# Minibinder substitutions against a deazaflavin-dependent oxidoreductase

The target is a nitroreductase family deazaflavin-dependent oxidoreductase from a Chloroflexota bacterium.

Target sequence: MGVPLGPNALLTVRGRNSGLMRTNPVAVLARGGRRWVIGTFGEVNWVRNLRAAGEAVLTTGRRRESMHAVELTQAEAADFFANVVLPYVGNSAIKRWLLGLLGASDILRDPAGAATSRPVFELL

Starting binder, 64 residues: LLKLSPSEKEAFFNFILNEEDPKLFEAFFKLAKALASNEGSEEEEKAFKKFFSQHYPFKDDDDD

Here is the predicted structure of the unmutated complex.
Amino acid sequence: MGVPLGPNALLTVRGRNSGLMRTNPVAVLARGGRRWVIGTFGEVNWVRNLRAAGEAVLTTGRRRESMHAVELTQAEAADFFANVVLPYVGNSAIKRWLLGLLGASDILRDPAGAATSRPVFELL
Amino acid sequence: LLKLSPSEKEAFFNFILNEEDPKLFEAFFKLAKALASNEGSEEEEKAFKKFFSQHYPFKDDDDD
């Protein structure tokens, strides 16, 4: 049984070459009934698989949801980082420091720059 | 900072965005600070990964 110890998010996507279902942890943001997944560290395999398949199963705690995935343009991703991610982090110095440890503080300081290397998909 | 896999880093980011349990958040922050202060010591890295995997279990299947 998958008992959440925190807000786990797993994305299951069909492999683009193998056809095998691949499950990976992902960063998920939810706001206003909309949800996004962030390819925080660029063009890794799950991002490439999601782009090719256009669909995925999102598992959050006990919920499993089959969803379509639409990749944001760079302009849309920049807007997403500036206007959706920033409020989620808020003014928490601790969260900002932790983002720095990940090497991801550019998301807050330079959203347009971050958008060039960090893909974002909306899940519908 | 960290010698984390892409999957571990994604889970870390999701934790930063979404964790609401203040005790778990503080425990995680304390370990992250210890790791940063020791500049990536193998012992601190193992402790961090062990703590994180116990609270955010995941299967790393980033392949194809």

The site includes a largely hydrophobic helical face on the target, from Ile94 to Leu102, a neighboring surface around Pro7, Pro25, Ala27 and Thr40, and a polar patch around Asn17, Ser18 and Arg22. The binder's first two helices cover the hydrophobic face, and its acidic tail reaches the polar patch.

All structures and outcomes here are computed predictions, untested by experiment. Each step modifies the parent, meaning the best design so far, and is compared with it. Substituted residues belong to the binder, and the partners they touch belong to the target.

## Threonine in place of Ile16

Ile16, in the first helix, packs against target Lys95, Leu98 and Leu99, and its backbone hydrogen-bonds to Lys95. Threonine here is predicted to bind much more tightly, and this design becomes the parent.

Thr16 still touches Lys95 and Leu98 but gives up the other contacts. Meanwhile, binder Asn14 reaches target Val26, Phe15 reaches Pro7, and Leu17 reaches Tyr88. The smaller side chain may let the helix settle better along its length.

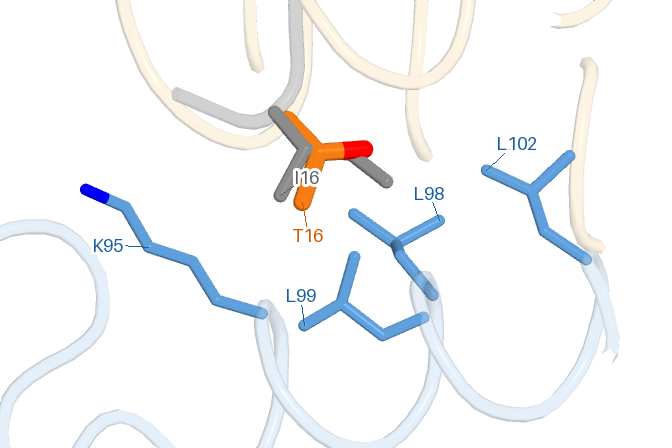
Threonine (orange) in place of Ile16 (gray), with target Lys95, Leu98, Leu99 and Leu102 in blue. Throughout, dashed lines are the polar contacts of just the one model drawn; the text counts only contacts that most of the models share.

## Lysine in place of Asn14

Asn14, also in the first helix, hydrogen-bonds to the backbone of target Gly6 and lies against Pro7, Val26 and Ala27. The substitution is expected to hurt badly.

The variant has no reliably modelled binding position. A long, charged side chain probably fits poorly where a compact amide meets backbone and small nonpolar residues.

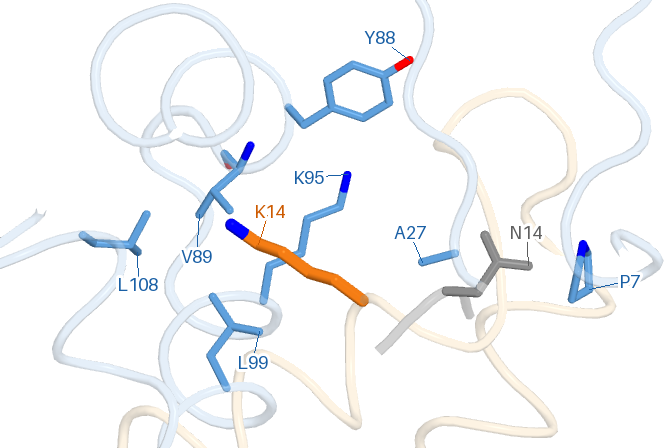
Lysine in place of Asn14, overlaid on the parent's pose near target Pro7, Ala27 and Tyr88.

## Arginine in place of Lys9, leucine in place of Phe12

On the first helix, Lys9 rests against target Phe41 and Leu102, while Phe12 covers Leu98, Leu101 and Leu102. Together, these substitutions are expected to reduce affinity sharply.

Arg9 keeps the same partners, but Leu12 reaches only Leu102, and binder Phe28 loses Leu98. Thinner coverage of the target's leucines is a plausible cause, though arginine may share the blame.

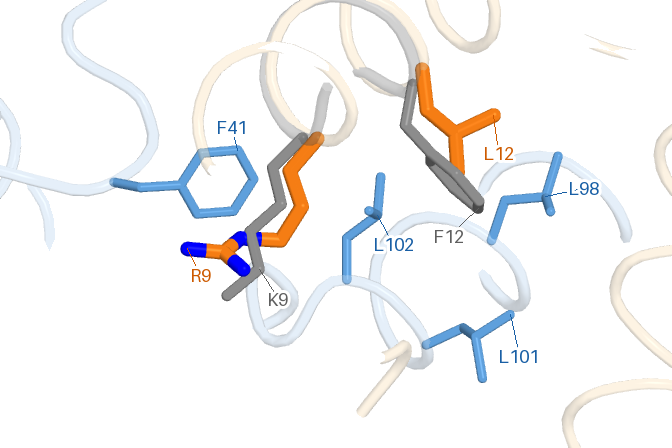
Arginine in place of Lys9 and leucine in place of Phe12, beside target Phe41, Leu98, Leu101 and Leu102.

## Leucine in place of Phe29, phenylalanine in place of Tyr56

Phe29, in the second helix, contacts target Ile94 and Trp97. Tyr56, in the loop leading to the tail, touches Pro7 through Leu10 and Pro25, and hydrogen-bonds to the Pro7 backbone. The pair is predicted to be deleterious.

Leu29 retains its partners, whereas Phe56 loses the hydrogen bond and touches only Asn8. The tyrosine hydroxyl may hold the ring in position, but neither substitution is tried alone.

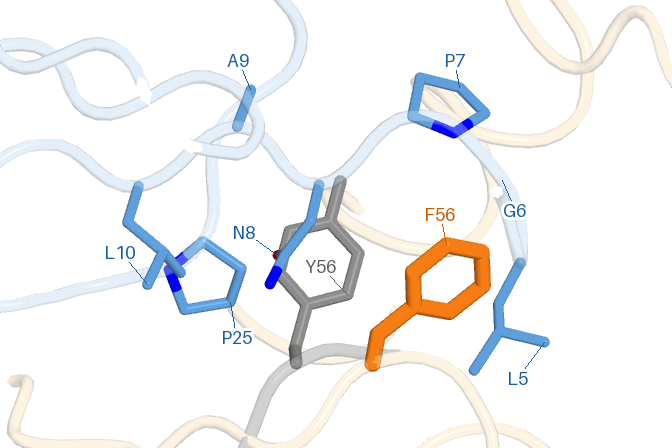
Phenylalanine in place of Tyr56, with target Leu5 through Leu10 and Pro25.

## Lysine in place of Asp64

The terminal Asp64 forms a salt bridge with target Arg22 and hydrogen-bonds to the backbone of Arg16, Asn17 and Ser18, as well as to the Ser18 side chain. With lysine, the design is predicted to bind far more weakly.

Only packing against Asn17 remains. This loop seems built to receive a carboxylate, and lysine both lacks those hydrogen-bond acceptors and carries the same charge as Arg22.

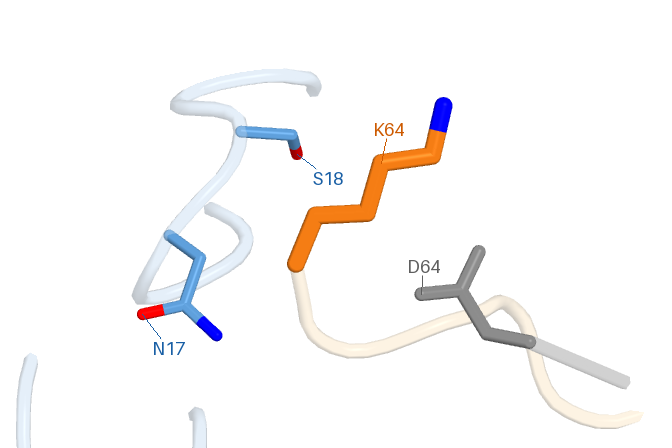
Lysine in place of Asp64 near target Asn17 and Ser18, with the parent overlaid on the new pose.

## Tryptophan in place of Ala36

Ala36, in the second helix, sits against target Trp97 and Leu101. Tryptophan is expected to hurt considerably.

The indole touches the same residues, but binder Lys33 loses Trp97, and Asn14 and Phe15 lose Val26 and Pro7. Its bulk likely nudges the binder away from a close fit.

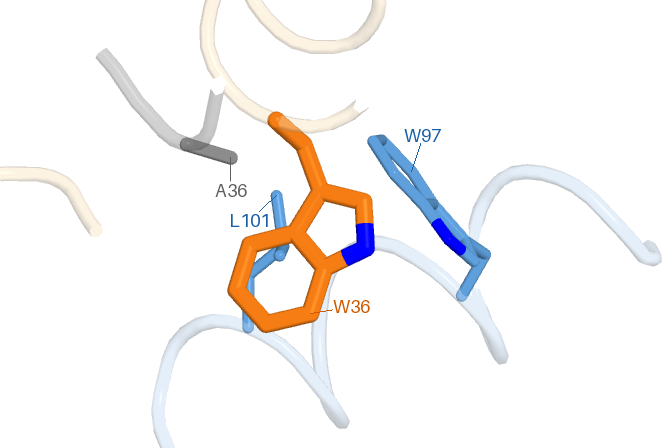
Tryptophan in place of Ala36, next to target Trp97 and Leu101.

## Lysine in place of Ala32

One turn earlier, Ala32 only grazes target Trp97, Leu98 and Leu101. A large drop in affinity is predicted for lysine.

No dependable arrangement of the complex emerges. Alanine probably leaves room for these hydrophobic side chains, which lysine would crowd while burying a charge.

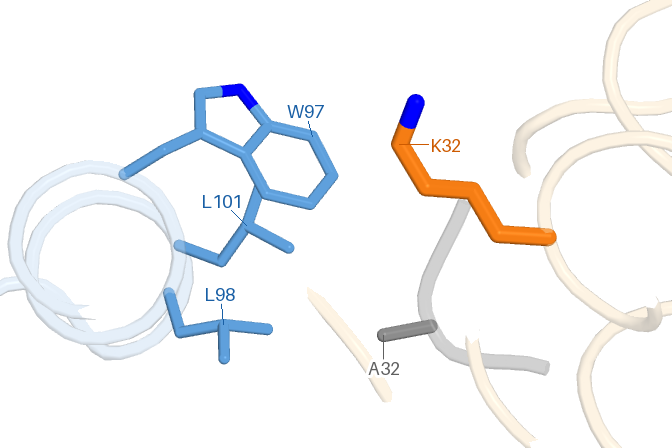
Lysine in place of Ala32, superimposed on the parent's pose by target Trp97, Leu98 and Leu101.

## Glutamine in place of Glu10

Glu10, in the first helix, hydrogen-bonds to the side chain and backbone of target Thr40 and leans on Phe41. Glutamine is predicted to be neutral, so the parent stays.

Gln10 still bonds to Thr40, adds a bond to the Ile38 backbone, and packs against Val26. Hydrogen bonding appears to matter more here than charge.

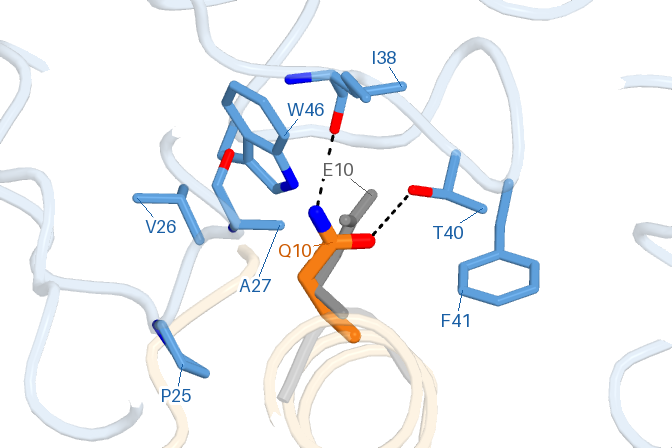
Glutamine in place of Glu10, among target Val26, Ile38, Thr40 and Phe41.

## Tryptophan in place of Phe13

Phe13 extends from the first helix into a pocket lined by target Ala27, Ile38, Thr40, Leu99, Leu102 and Ile107. The substitution is expected to reduce affinity.

Trp13 keeps all these partners and even hydrogen-bonds to Thr40, so the contacts do not explain the loss. The pocket may simply be sized for the smaller ring.

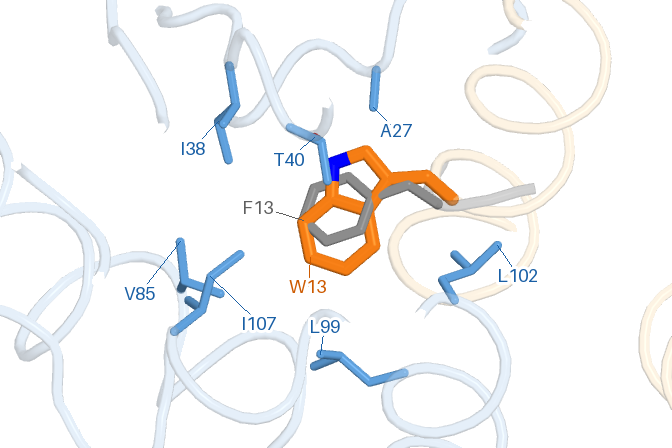
Tryptophan in place of Phe13, surrounded by target Ala27, Ile38, Thr40, Leu99, Leu102 and Ile107.

## Alanine in place of Leu1

Leu1, at the binder's N-terminus, touches target Leu101. Alanine is expected to make little difference and is not kept.

It hardly reaches Leu101, which suggests that this peripheral contact contributes little.

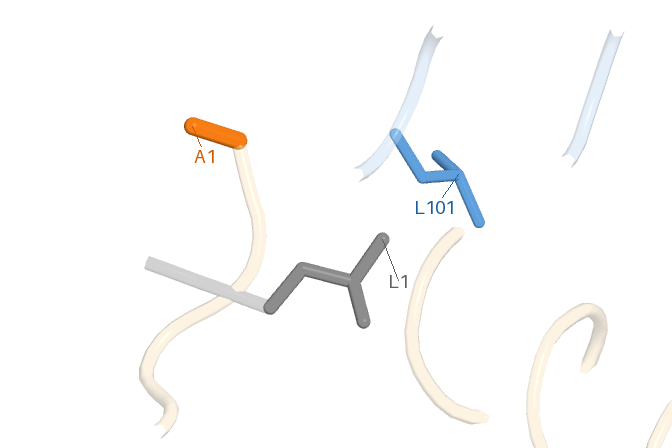
Alanine in place of Leu1 near target Leu101, with the parent overlaid on the new pose.

## Phenylalanine in place of Glu10, tryptophan in place of Leu17

Glu10 bonds to target Thr40, while Leu17, farther along the helix, packs against Leu29 and Tyr88. The combination is predicted to be strongly deleterious.

The binder cannot be placed with confidence. Phenylalanine cannot make the hydrogen bonds available to glutamate or glutamine, and tryptophan may overfill its space; either could be responsible.

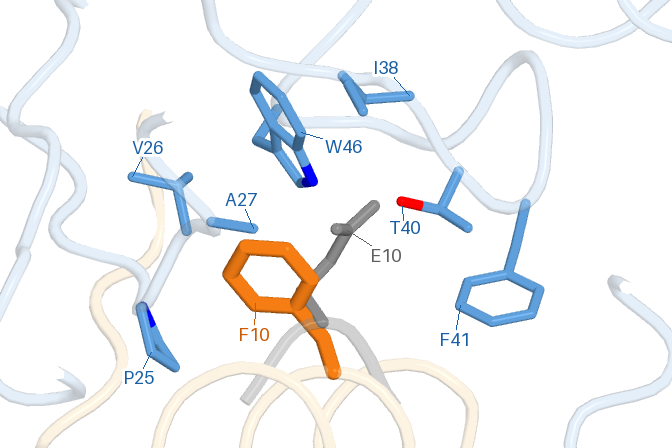
Phenylalanine in place of Glu10, laid over the parent's pose near target Pro25, Ile38, Thr40 and Phe41.

## Glutamine in place of Asp61, asparagine in place of Asp63

In the tail, Asp61 forms a salt bridge with target Arg22, and the backbone of Asp63 hydrogen-bonds to the same arginine. The pair is expected to enhance affinity, and both substitutions enter the new parent alongside Thr16.

Gln61 packs against Thr23 and bonds to its backbone. Asn63 bonds to Arg22 and, through its own backbone, to Asn49. Neutral amides may ease repulsion within the acidic tail while preserving polar contacts, apparently outweighing the lost salt bridge and a few lost contacts with target Pro7 and Val26. Their separate contributions are unknown.

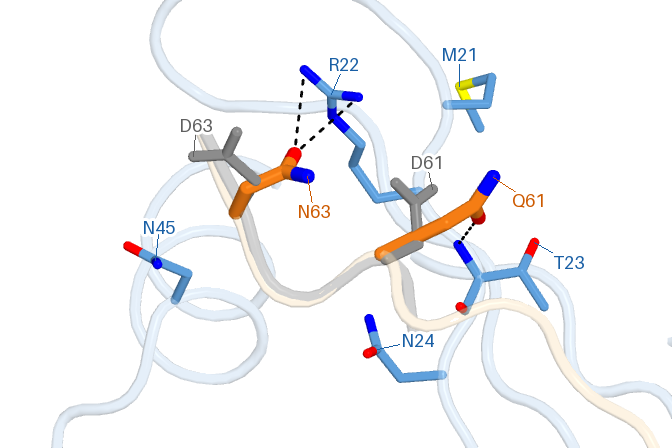
Glutamine in place of Asp61 and asparagine in place of Asp63, near target Arg22, Thr23, Asn24 and Asn45.

## Lysine in place of Leu2 and of Asn63

Leu2, near the N-terminus, brushes target Leu101 and Leu102, while Asn63 bonds to Arg22 and Asn49. Predicted affinity is essentially unchanged, and neither lysine is carried forward.

Lys2 has no lasting partner. Lys63 keeps the backbone bond to Asn49 and packs against Arg22 despite their like charges. Both positions seem tolerant, although opposing effects could cancel.

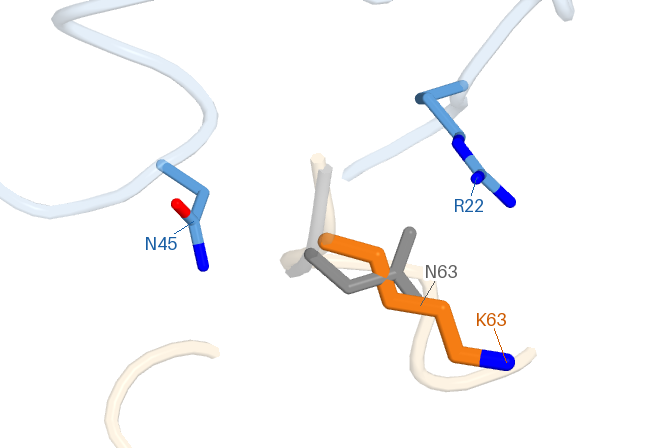
Lysine in place of Asn63, with target Arg22 and Asn45.

## Lysine in place of Asn14, valine in place of Leu17

In this parent, Asn14 bonds to the backbone of target Pro7 and packs against Pro7 and Ala27. Leu17 contacts Leu29 and Tyr88. This variant is predicted to bind much more weakly.

Lys14 finds no stable partner, and Val17 falls short of Tyr88. Binder Ser7 also loses its bond to Asn24, while Glu10 and Ala11 leave Pro25, suggesting a shifted first helix.

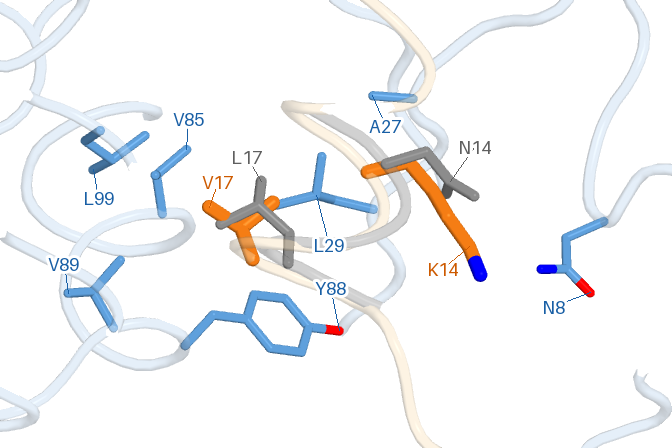
Lysine in place of Asn14 and valine in place of Leu17, near target Asn8, Ala27, Leu29 and Tyr88.

## Lysine in place of Asn14, with Leu17 retained

Here only Asn14, the partner of target Pro7 and Ala27, changes. Lysine alone is expected to hurt severely, so valine is not needed to account for the preceding loss.

Lys14 bonds to the Pro7 backbone and touches Pro7 and Asn8, but leaves Ala27. Binder Ser7 and Glu10 lose their hold around Asn24 and Pro25. Keeping the hydrogen bond seems insufficient if the longer side chain displaces the helix.

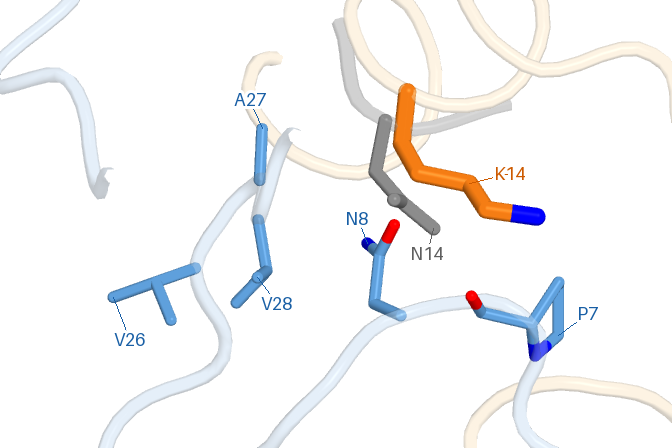
Lysine in place of Asn14, beside target Pro7, Asn8 and Val26 through Val28.

## Isoleucine in place of Lys59

Lys59, in the tail, makes only glancing contact with target Thr23. Isoleucine is predicted to be highly deleterious.

It skims Leu10 and Thr23 through Pro25 without packing firmly, while binder Glu10, Thr16 and Tyr56 lose contacts with Pro25, Leu99 and Ala9, respectively. The local contacts explain little; a branched side chain might alter the tail's shape.

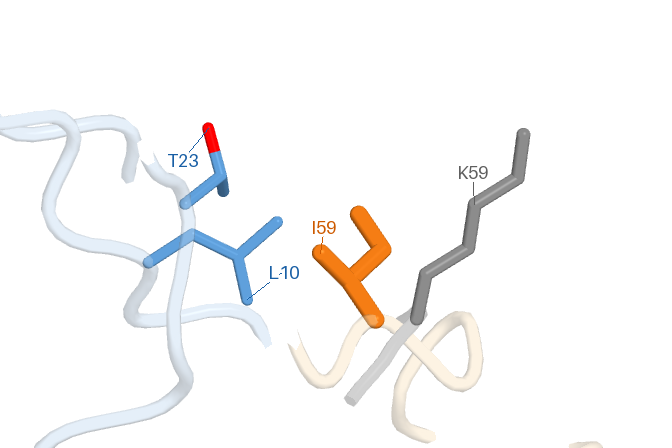
Isoleucine in place of Lys59, near target Leu10 and Thr23.

## Phenylalanine in place of Asn14, methionine in place of Phe15

Asn14 engages target Pro7 and Ala27, whereas neighboring Phe15 scarcely touches Asn8. These substitutions are expected to reduce affinity greatly.

Phe14 packs against Leu5, Ala9 and Ala27 without the Pro7 hydrogen bond, and Met15 makes no persistent contact. Binder Glu10 and Ala11 again lose Pro25. This fits a preference for a compact residue at position 14, though methionine may contribute.

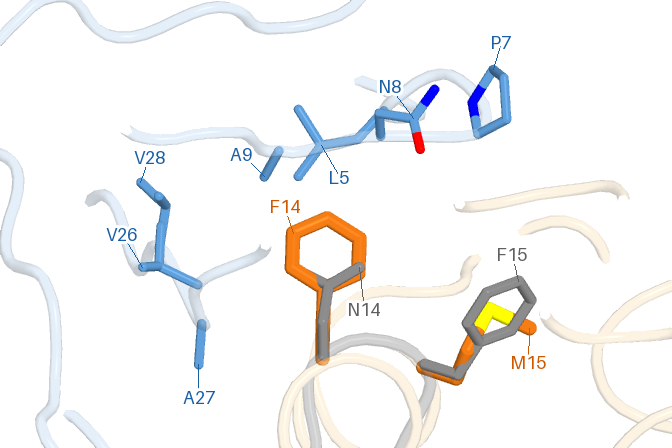
Phenylalanine in place of Asn14 and methionine in place of Phe15, with target Leu5, Pro7, Asn8, Ala9 and Ala27.

## Leucine in place of Lys9

Lys9 lies across target Phe41 and Leu102. For leucine, the prediction is much weaker binding.

Leu9 touches only Phe41, and binder Glu10 and Tyr56 lose Pro25 and Ala9. Lysine's long, unbranched chain may span the two hydrophobic residues in a way leucine cannot.

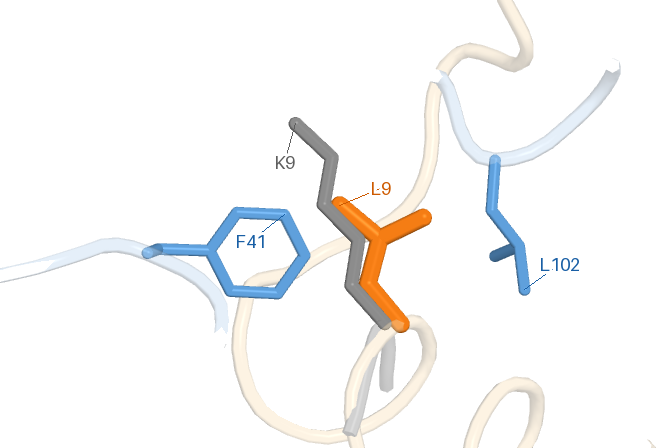
Leucine in place of Lys9, beside target Phe41 and Leu102.

## Asparagine in place of Phe15, leucine in place of Phe58

Phe15 is at the fringe of the interface near target Asn8, and Phe58, in the tail, rests on Pro25. The pair is expected to hurt greatly.

The model yields no trustworthy placement. Losing aromatic packing on proline could loosen the tail, and asparagine could weaken the first helix, but the two effects cannot be separated.

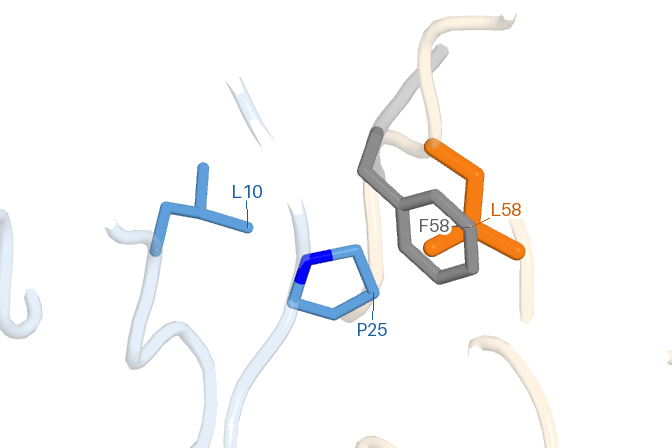
Leucine in place of Phe58, with target Leu10 and Pro25.

## The resulting design and what the target favors

The best design carries threonine in place of Ile16, glutamine in place of Asp61 and asparagine in place of Asp63. It is predicted to bind much more tightly than the starting binder, with a confidently modelled interface.

Final sequence: LLKLSPSEKEAFFNFTLNEEDPKLFEAFFKLAKALASNEGSEEEEKAFKKFFSQHYPFKDQDND

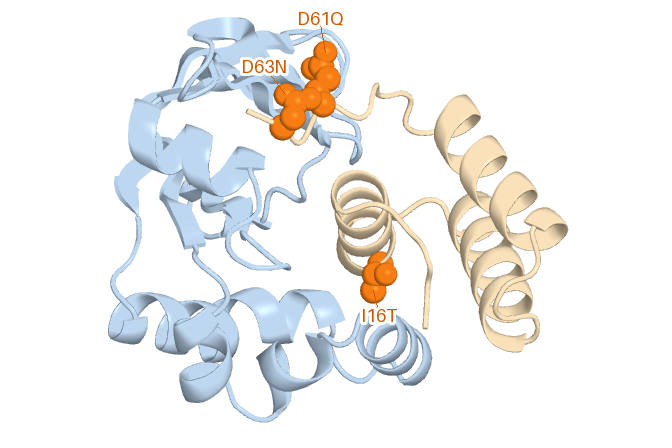
The final complex, with the target in pale blue, the binder in pale orange and the substituted side chains as orange spheres.

On the hydrophobic face, the predictions favor close fit over added bulk. Binder position 13 prefers phenylalanine to tryptophan, position 16 prefers threonine to isoleucine, and positions 32 and 36 do best as alanine opposite target Trp97 and Leu101. Lys9 is favored for spanning target Phe41 and Leu102. Binder Phe12, Leu17, Phe29, Tyr56 and Phe58 also supply packing and are worth retaining, although each is changed only in combination.

Among the binder's polar contacts, the predictions favor compact Asn14 beside target Pro7, glutamate or glutamine at position 10 for Thr40, and Asp64 for the loop from Arg16 to Ser18 and for Arg22. Neutral amides at positions 61 and 63 are favored as a pair, while the binder's N-terminus appears permissive. The changes to avoid are larger side chains at binder positions 13, 14, 32 and 36, charge reversal at position 64, and branched hydrophobic replacements for Lys9 or Lys59.